A site that mixes exposed hydrophobic side chains with aspartates poses a chemical problem: a binder has to cover the nonpolar surface without leaving nearby carboxylates stripped of water and short of partners. The target here, a (2Fe-2S)-binding protein from Pseudomonadota, presents such a site, with helical leucines flanked by acidic loops.

Target sequence: MRIDRCVCKGRTFAELLALGATMDFDPDLVALATGASLDCGTCRPWLERALRERRPCFEPAVGSHPQGAALLAHFGAGRCG

Starting antibody Fv: VH: QVQLVQSGGGLVKPGGSLRLSCAASGFSFSFSGMSWIRQAPGKGLEWVSDIDKEGDPKEYADFVKGRLTISRDNVKNSMYLHMNSLRVEDTAVYYCARSVRMFAVWGQGTLVTVSA VL: EIVMTQSPGTLSLSPGETATLSCRASQMVDSVKSAWYQQRRGQAPRLLIYGAKFRFTDTPDRFRGSGSGTDFILTISRLEPEDFAVYYCQYSYERSLTFGQGTKLEIK

Computed backbone of the complex, before any changes:
């Protein structure tokens, strides 16, 4: 599956990383500025990881997570470019 | 719309008990930590207590010392402050707030009056 | 424990003037963990500035935050009648969350 955005706010991790560079990559500041992760919260652990690792996209295997099917339904299939 | 709607409070004698409620809407409550902040009449803001999204850890200001207890119900999207052994100096407006280290969302406040 | 000390306690100005509010931390702090709040009479506080300098949603651009280390400043240009309120600075770091004692901005 492809995890590259906060789906509930339509914010890609690439754009959130660009903003984060002005905010010491702090996930709470980025969330306050954009609303990302504040509505449904499903993207929050991945946003934190994206900001920490400076990484805009993840391809976890569905079977590698206890909630992999739910994550696939939420984020969708695909690959990072 | 993100909202915190508070209820509970009122007039109580010293040594009495109250339960304050804070109902959340417009966000995934189970994702967010929550806080209580109080303000005595004519005074500044004072942090009271904090609860993580899973219900633990819970943190309390030193003046609380077991008299106030924070809890949450993620099914009802609600947070509570259980107040026991109340003292006159606990008279304040109590606010609930969504905790993202800064408080972007506040409840409307609930007055607690402790008076003989 | 970190103490946030605000000055002045009360600031009396007229609409159109510029207000400068100070907040001093008792030791060096991380500016990304500081904030400013406004409280109008009879209302809950509202977040104005986060991370020392970033305006929260709907904060007018006449509000400007600055500072680092121990000294933080909120500047309010071209004061409007609704800006006459009490202002609190705040610092939050893990198990430490403190507010300054407040600065009351009142109409002269």
């Amino acid at each position: 599956m492809r995890i590259d955005r906060c789906v509930c706010k339509g914010r890609t991790f690439a754009e959130l990383l660009a903003l984060g560079a002005t905010m010491d990559f702090d996930p709470d500041l980025v969330a306050l500025a954009t609303g990302a992760s504040l509505d449904c919260g499903t993207c929050r652990p991945w946003l934190e990881r994206a900001l920490r690792e400076r990484r805009p996209c993840f391809e976890p295997a569905v079977g590698s997570h206890p909630q992999g099917a739910a994550l696939l339904a939420h984020f969708g299939a695909g690959r990072c470019g | 719309q993100v909202q915190l709607v508070q209820s509970g409070g009122g007039l109580v004698k010293p040594g009495g008990s109250l339960r304050l409620s804070c109902a959340a809407s417009g966000f995934s409550f189970s994702f967010s930590g929550m806080s209580w902040i109080r303000q005595a009449p004519g005074k500044g803001l004072e942090w009271v207590s904090d609860i993580d999204k899973e219900g633990d850890p819970k943190e309390y200001a030193d003046f609380v010392k077991g008299r106030l207890t924070i809890s949450r119900d993620n099914v009802k999207n609600s947070m509570y402050l259980h107040m026991n052994s109340l003292r006159v100096e606990d008279t304040a407006v109590y606010y609930c707030a969504r905790s993202v280290r800064m408080f972007a969302v506040w409840g409307q406040g609930t007055l607690v009056t402790v008076s003989a | 424990e970190i103490v946030m000390t605000q000055s002045p306690g009360t600031l009396s100005l007229s609409p159109g003037e510029t207000a400068t509010l100070s907040c001093r931390a008792s030791q060096m702090v991380d500016s990304v963990k500081s904030a400013w709040y406004q409280q109008r009479r009879g209302q809950a506080p509202r977040l104005l500035i986060y991370g020392a300098k970033f305006r929260f949603t709907d904060t007018p651009d006449r509000f400007r935050g600055s500072g680092s280390g121990t000294d933080f400043i909120l500047t309010i240009s071209r004061l409007e009648p609704e800006d006459f309120a009490v202002y609190y600075c705040q610092y939050s770091y893990e198990r430490s969350l403190t507010f300054g004692q407040g600065t009351k901005l009142e109409i002269k």

All structures and outcomes here come from computation, and none from experiment. Binder residues are marked heavy or light, and numbering runs sequentially along each chain.

At the start, heavy M102 and light V32, Y50, F54 and F56 cover the patch formed by target M23, L29, L32 and A33. Heavy R101 forms salt bridges with target D26 and D28, while heavy S28, F31 and R98 meet the target loop from L38 to G41.

The first candidate is heavy F27Y + heavy R101Y, and in this variant the binder's predicted hold on the target is weaker. Heavy F27, in CDR-H1, only grazes target L38 and D39, whereas heavy R101, in CDR-H3, pairs with target D26 and D28. The variant cannot be placed reliably, so its contacts are unknown. Losing a positive charge beside the aspartates is a plausible cost, though the mutations are not tested separately. The starting design remains the incumbent.

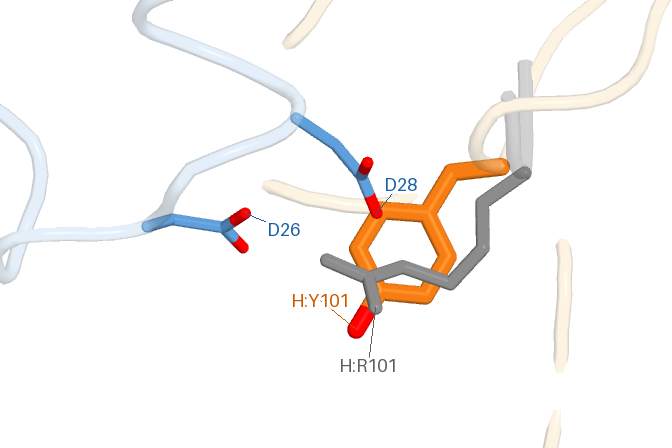
Heavy R101Y is shown by target D26 and D28, with the old side chain gray, the new one orange and target residues blue. These views use one predicted model apiece and draw its polar contacts as dashes; the text goes by what most predictions agree on, which may be fewer bonds.

Heavy V100Y + light F56R weakens predicted binding to the target. In the incumbent, heavy V100 of CDR-H3 rests against target D28, and light F56 of CDR-L2 against target L32. Again no dependable arrangement of the complex emerges. Tyrosine may be too bulky for the valine's space, or arginine may be a poor substitute for a ring lying on leucine. Neither mutation is kept.

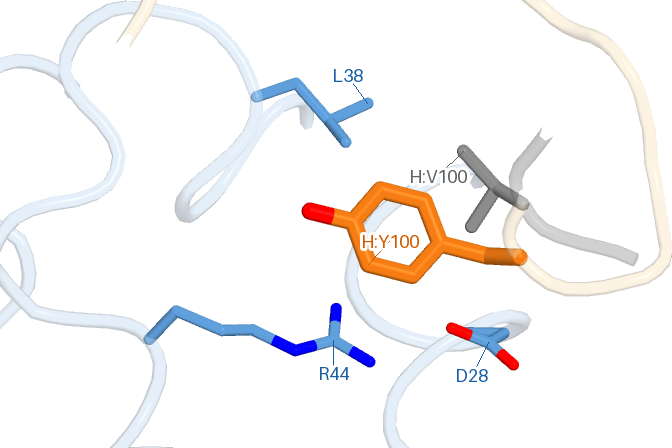
Heavy V100Y is shown with target D28, L38 and R44.

Next is heavy R101P + light V32N; relative to the incumbent, computed binding improves. Proline still touches target D28 but gives up the arginine's salt bridges, and light K33 now pairs with target D26. In CDR-L1, light N32 keeps the valine's contact with target L29 and hydrogen-bonds to target D24, which valine could only lean on. Light D30 also loses its unfavorable proximity to target D24, and heavy V100 leaves target D28. Offering the carboxylate an amide is a reasonable source of the gain, but neither mutation is isolated. Both are carried forward.

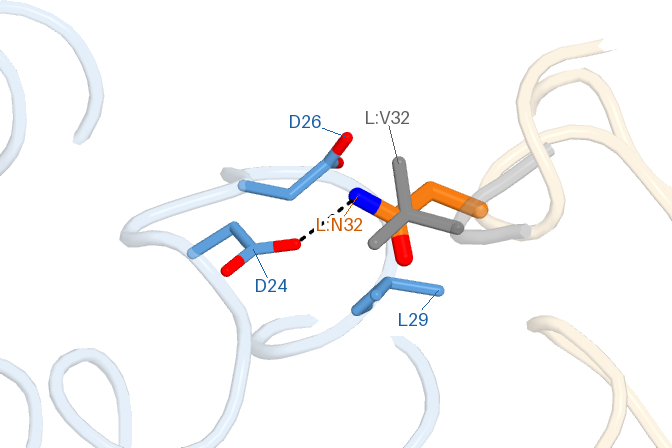
Light V32N is shown with target D24, D26 and L29.

Heavy F31G + heavy M102F appears inconsequential for predicted binding. Glycine in CDR-H1 gives up the ring's contact with target G41. In CDR-H3, phenylalanine reaches target L29 as well as the L32 that methionine touches, and light F54 also picks up target L29. A loss in one place may offset a gain in the other, or both may matter little. The incumbent stands.

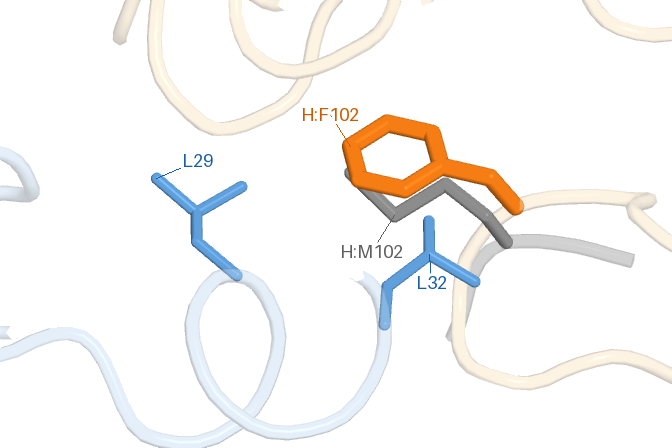
Heavy M102F is shown with target L29 and L32.

The status of heavy F31S is improved predicted affinity over the incumbent. Where phenylalanine lies against target G41, serine makes a hydrogen bond to that residue's backbone. Glycine has no side chain for a ring to engage, so a small polar group plausibly suits its accessible backbone better. The gain belongs to this single mutation, which joins the incumbent.

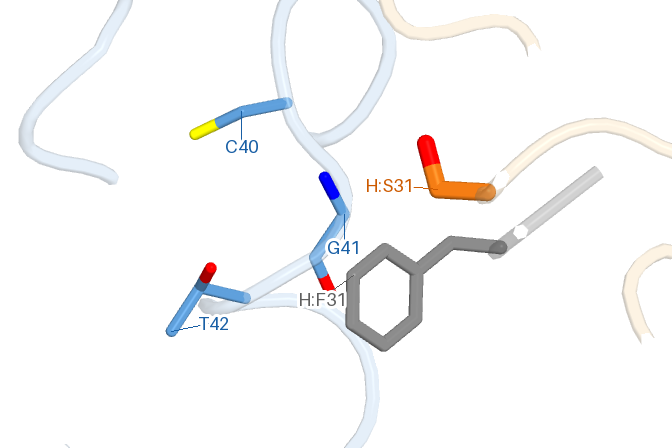
Heavy F31S is shown with target C40, G41 and T42.

Once heavy S28D is made, the binder is expected to grip the target about as tightly as the incumbent does. This CDR-H1 position keeps its contact with target C40 and its main-chain hydrogen bond to the backbone of target D39, a bond that needs no particular side chain. Aspartate adds a hydrogen bond to the backbone of target G41, but the cost of desolvating a charge may cancel the benefit. Serine stays.

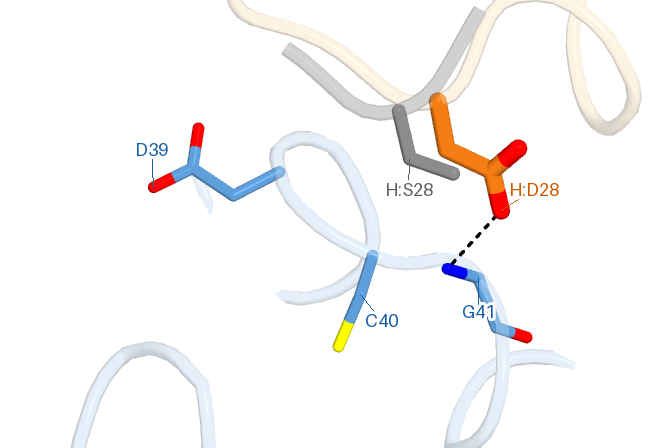
Heavy S28D is shown with target D39, C40 and G41.

In the heavy V100T + light Y50R variant, the binder's modelled hold on the target is far weaker. In the incumbent, heavy V100 sits against target L32 and L38. Light Y50, a framework residue, covers target L29, L32 and A33 and hydrogen-bonds to the A33 backbone. The variant yields no trustworthy complex to inspect. Both mutations add polarity opposite leucines, which probably explains the drop without showing how the blame divides. The pair is discarded.

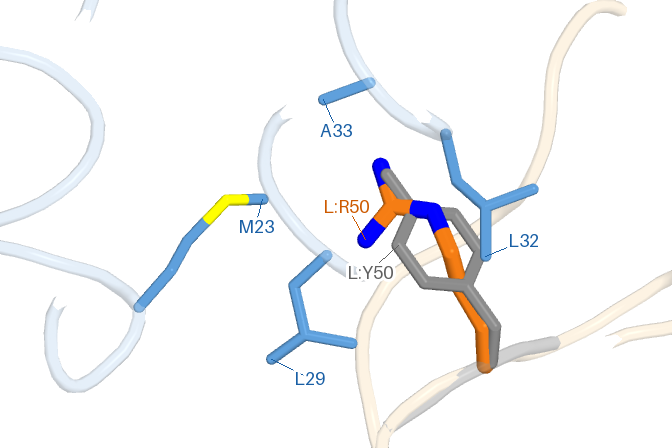
Light Y50R is shown with target M23, L29, L32 and A33, the variant being superposed on the earlier design's pose.

Heavy S31T + light Y50S greatly weakens predicted binding to the target. Threonine touches target G41 without the serine's hydrogen bond. Light S50 merely brushes target L29 and L32 and loses target A33 altogether, while heavy V100 regains contact with target D28. Uncovering the helix looks like the larger cost, since serine has a hydroxyl but neither the reach nor the surface of tyrosine. The heavy mutation may contribute too, and neither is retained.

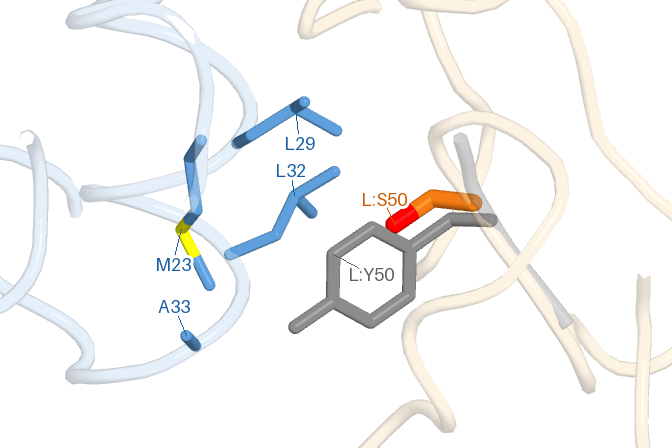
Light Y50S is shown with target M23, L29, L32 and A33.

For heavy P101R + heavy A104D, predicted binding improves relative to the incumbent. The restored arginine keeps proline's contact with target D28 and takes over the salt bridges to target D26 and D28 from light K33. Also in CDR-H3, heavy D104 presses against target L32, which alanine hardly reaches. Elsewhere heavy R98 gains a salt bridge with target D39, heavy F27 settles against that same aspartate, heavy V100 meets target D28, and heavy S28 leaves target C40.

Arginine is a natural match for the acidic pair. Aspartate is an unlikely partner for leucine, so any benefit from it may be indirect, through the shape of the loop. Their shares are unresolved, and both enter the incumbent.

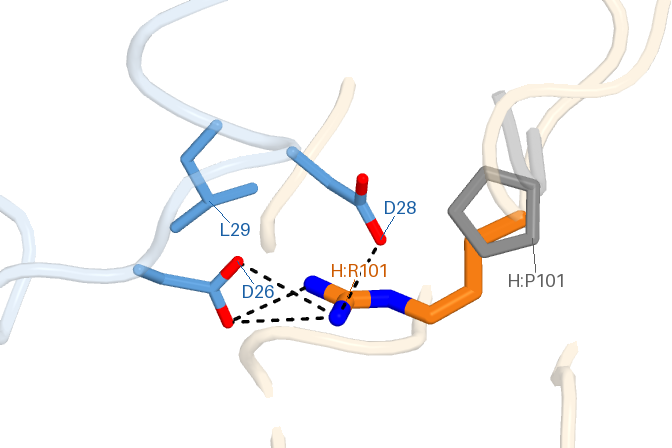
Heavy P101R is shown with target D26, D28 and L29.

Light F54V appears strongly detrimental to computed binding. This CDR-L2 position touches target M23 both before and after, so the contacts alone do not explain the result. Methionine often interacts well with aromatic faces, and a small branched side chain may touch it while burying much less of it. Phenylalanine stays.

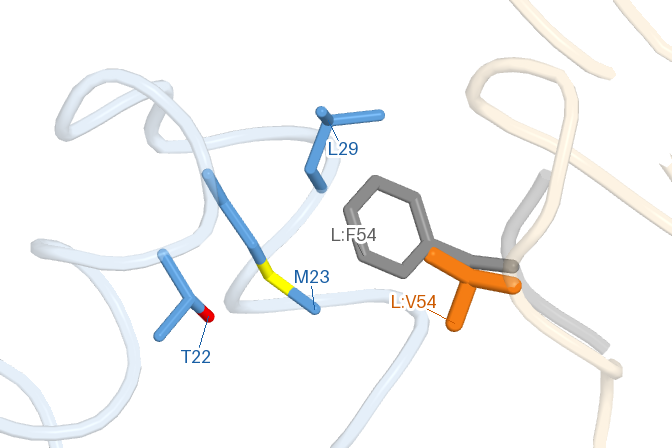
Light F54V is shown with target T22, M23 and L29.

The status of heavy M102F, now tried alone, is predicted affinity retained from the incumbent. Either side chain lies against target L32, and this time the ring does not add target L29. Heavy F27 loses target D39, and heavy R98 loses both its packing against target L38 and its salt bridge with target D39, at no evident net cost. The position seems to accept either large hydrophobic residue, and methionine remains.

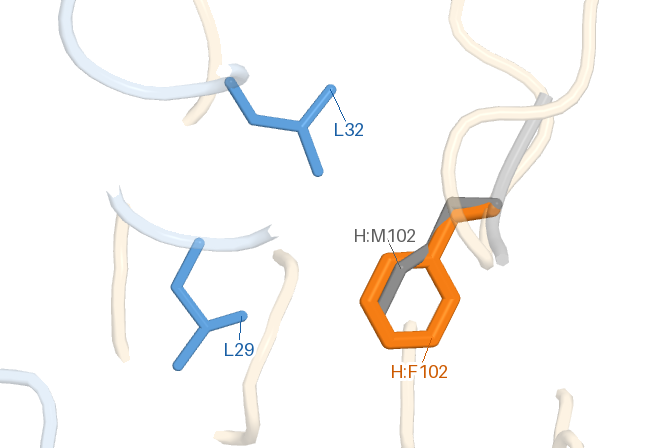
Heavy M102F is shown beside target L29 and L32.

With light K33R made, the binder is predicted to grip about as tightly as the incumbent does. Since the return of heavy R101, this CDR-L1 lysine has no persistent target contact, and arginine finds none either. An exchange that conserves charge at an unengaged position presumably has little to alter. It is not adopted.

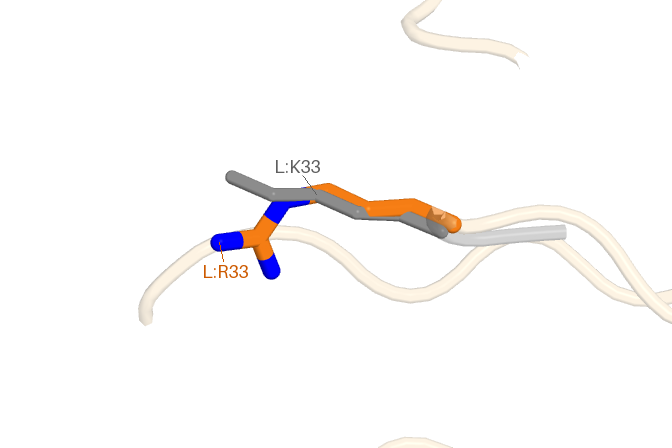
Light K33R is shown, with no target residue near enough to draw.

In the light Y50Q + light F54T variant, the predicted hold on the target is weaker. Glutamine still lies against target L29 and L32 and hydrogen-bonds to the L29 backbone, but tyrosine's contacts with target A33 are gone. Threonine keeps touching target M23, and heavy S28 recovers target C40. Much of the contact pattern survives, which suggests that the broad surface of one or both rings is what is missed. The incumbent is unchanged.

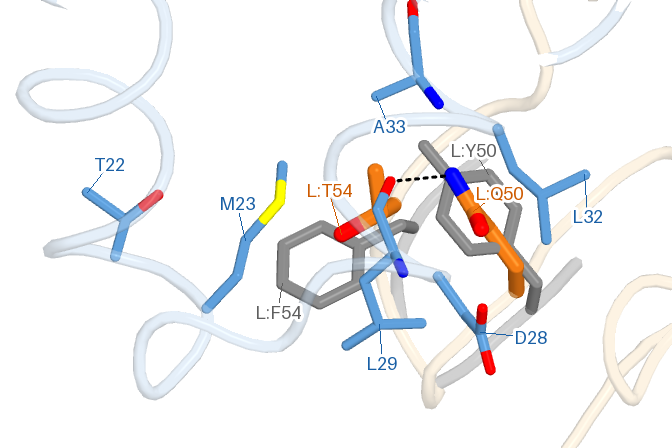
Light Y50Q + light F54T is shown with target T22, M23, D28, L29, L32 and A33.

Heavy S32G leaves modelled binding to the target unchanged. The CDR-H1 serine only skims target L38, and glycine makes no lasting contact. Neighboring heavy S31 recovers its hydrogen bond to the backbone of target G41, which has lapsed in the incumbent, but no net advantage follows. Serine is kept.

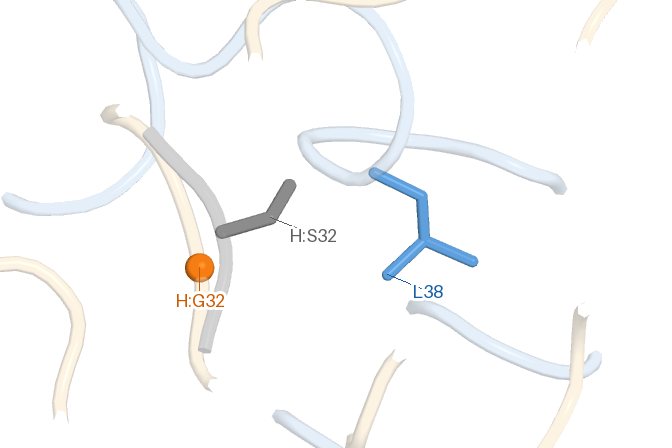
Heavy S32G is shown with target L38.

For light R95D, predicted binding persists unchanged relative to the incumbent. Neither residue at this CDR-L3 position engages the target consistently, which probably explains why even a charge reversal is tolerated against an acidic site. The mutation is not carried forward.

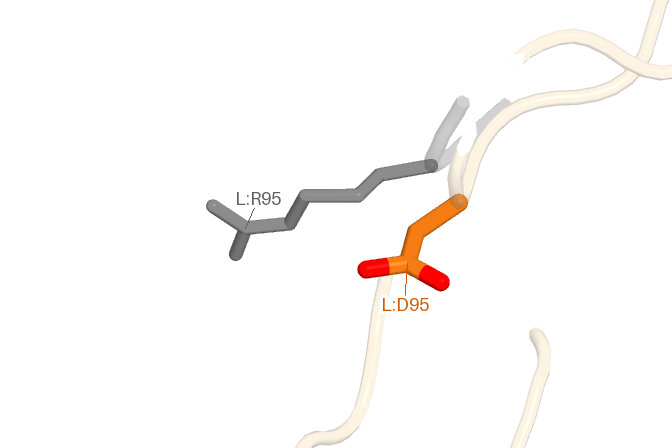
Light R95D is shown, with no target residue within drawing range.

The best design overall carries heavy F31S + heavy A104D + light V32N, with heavy R101 back as it began. Its predicted binding is far better than that of the start, and its modelled interface is moderately confident.

Final sequence: VH: QVQLVQSGGGLVKPGGSLRLSCAASGFSFSSSGMSWIRQAPGKGLEWVSDIDKEGDPKEYADFVKGRLTISRDNVKNSMYLHMNSLRVEDTAVYYCARSVRMFDVWGQGTLVTVSA VL: EIVMTQSPGTLSLSPGETATLSCRASQMVDSNKSAWYQQRRGQAPRLLIYGAKFRFTDTPDRFRGSGSGTDFILTISRLEPEDFAVYYCQYSYERSLTFGQGTKLEIK

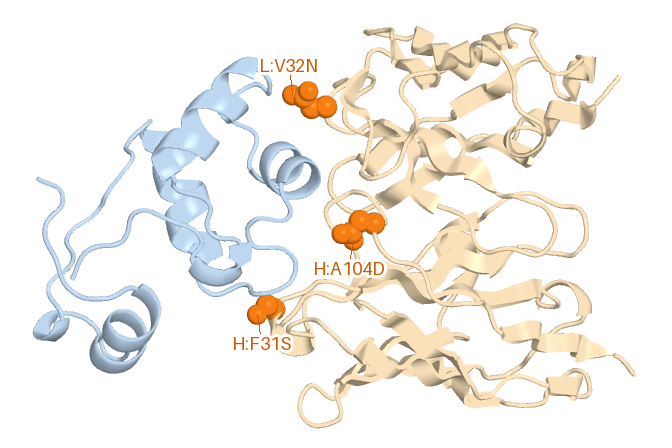
The whole final complex is shown with the target pale blue, the binder pale orange and the side chains that differ from the start as orange spheres.

The predictions favor, above all, aromatic cover for the target's hydrophobic patch. Light F54 against target M23 has the most direct support, while light Y50 over target L29, L32 and A33 is implicated by paired mutations only. Heavy V100, light F56 and a methionine or phenylalanine at heavy 102 complete the nonpolar surface around target L32.

Around that core they favor polar partners matched to the loops: light N32 for target D24, and heavy R101, in company with heavy D104, for target D26 and D28, all with the caveat that they arrive in pairs. Serine is preferred to phenylalanine at heavy 31, although its hydrogen bond to target G41 comes and goes. Heavy S28 and R98 hold the backbone of target D39 and L38, with aspartate serving equally at heavy 28.

The changes to avoid are replacing the rings at light 50 and 54 with small or polar residues, and the combinations that put tyrosine at heavy 100 or 101 or arginine over the target's leucines. An extra peripheral hydrogen bond, or a change of charge away from the contact surface, is not by itself expected to strengthen binding.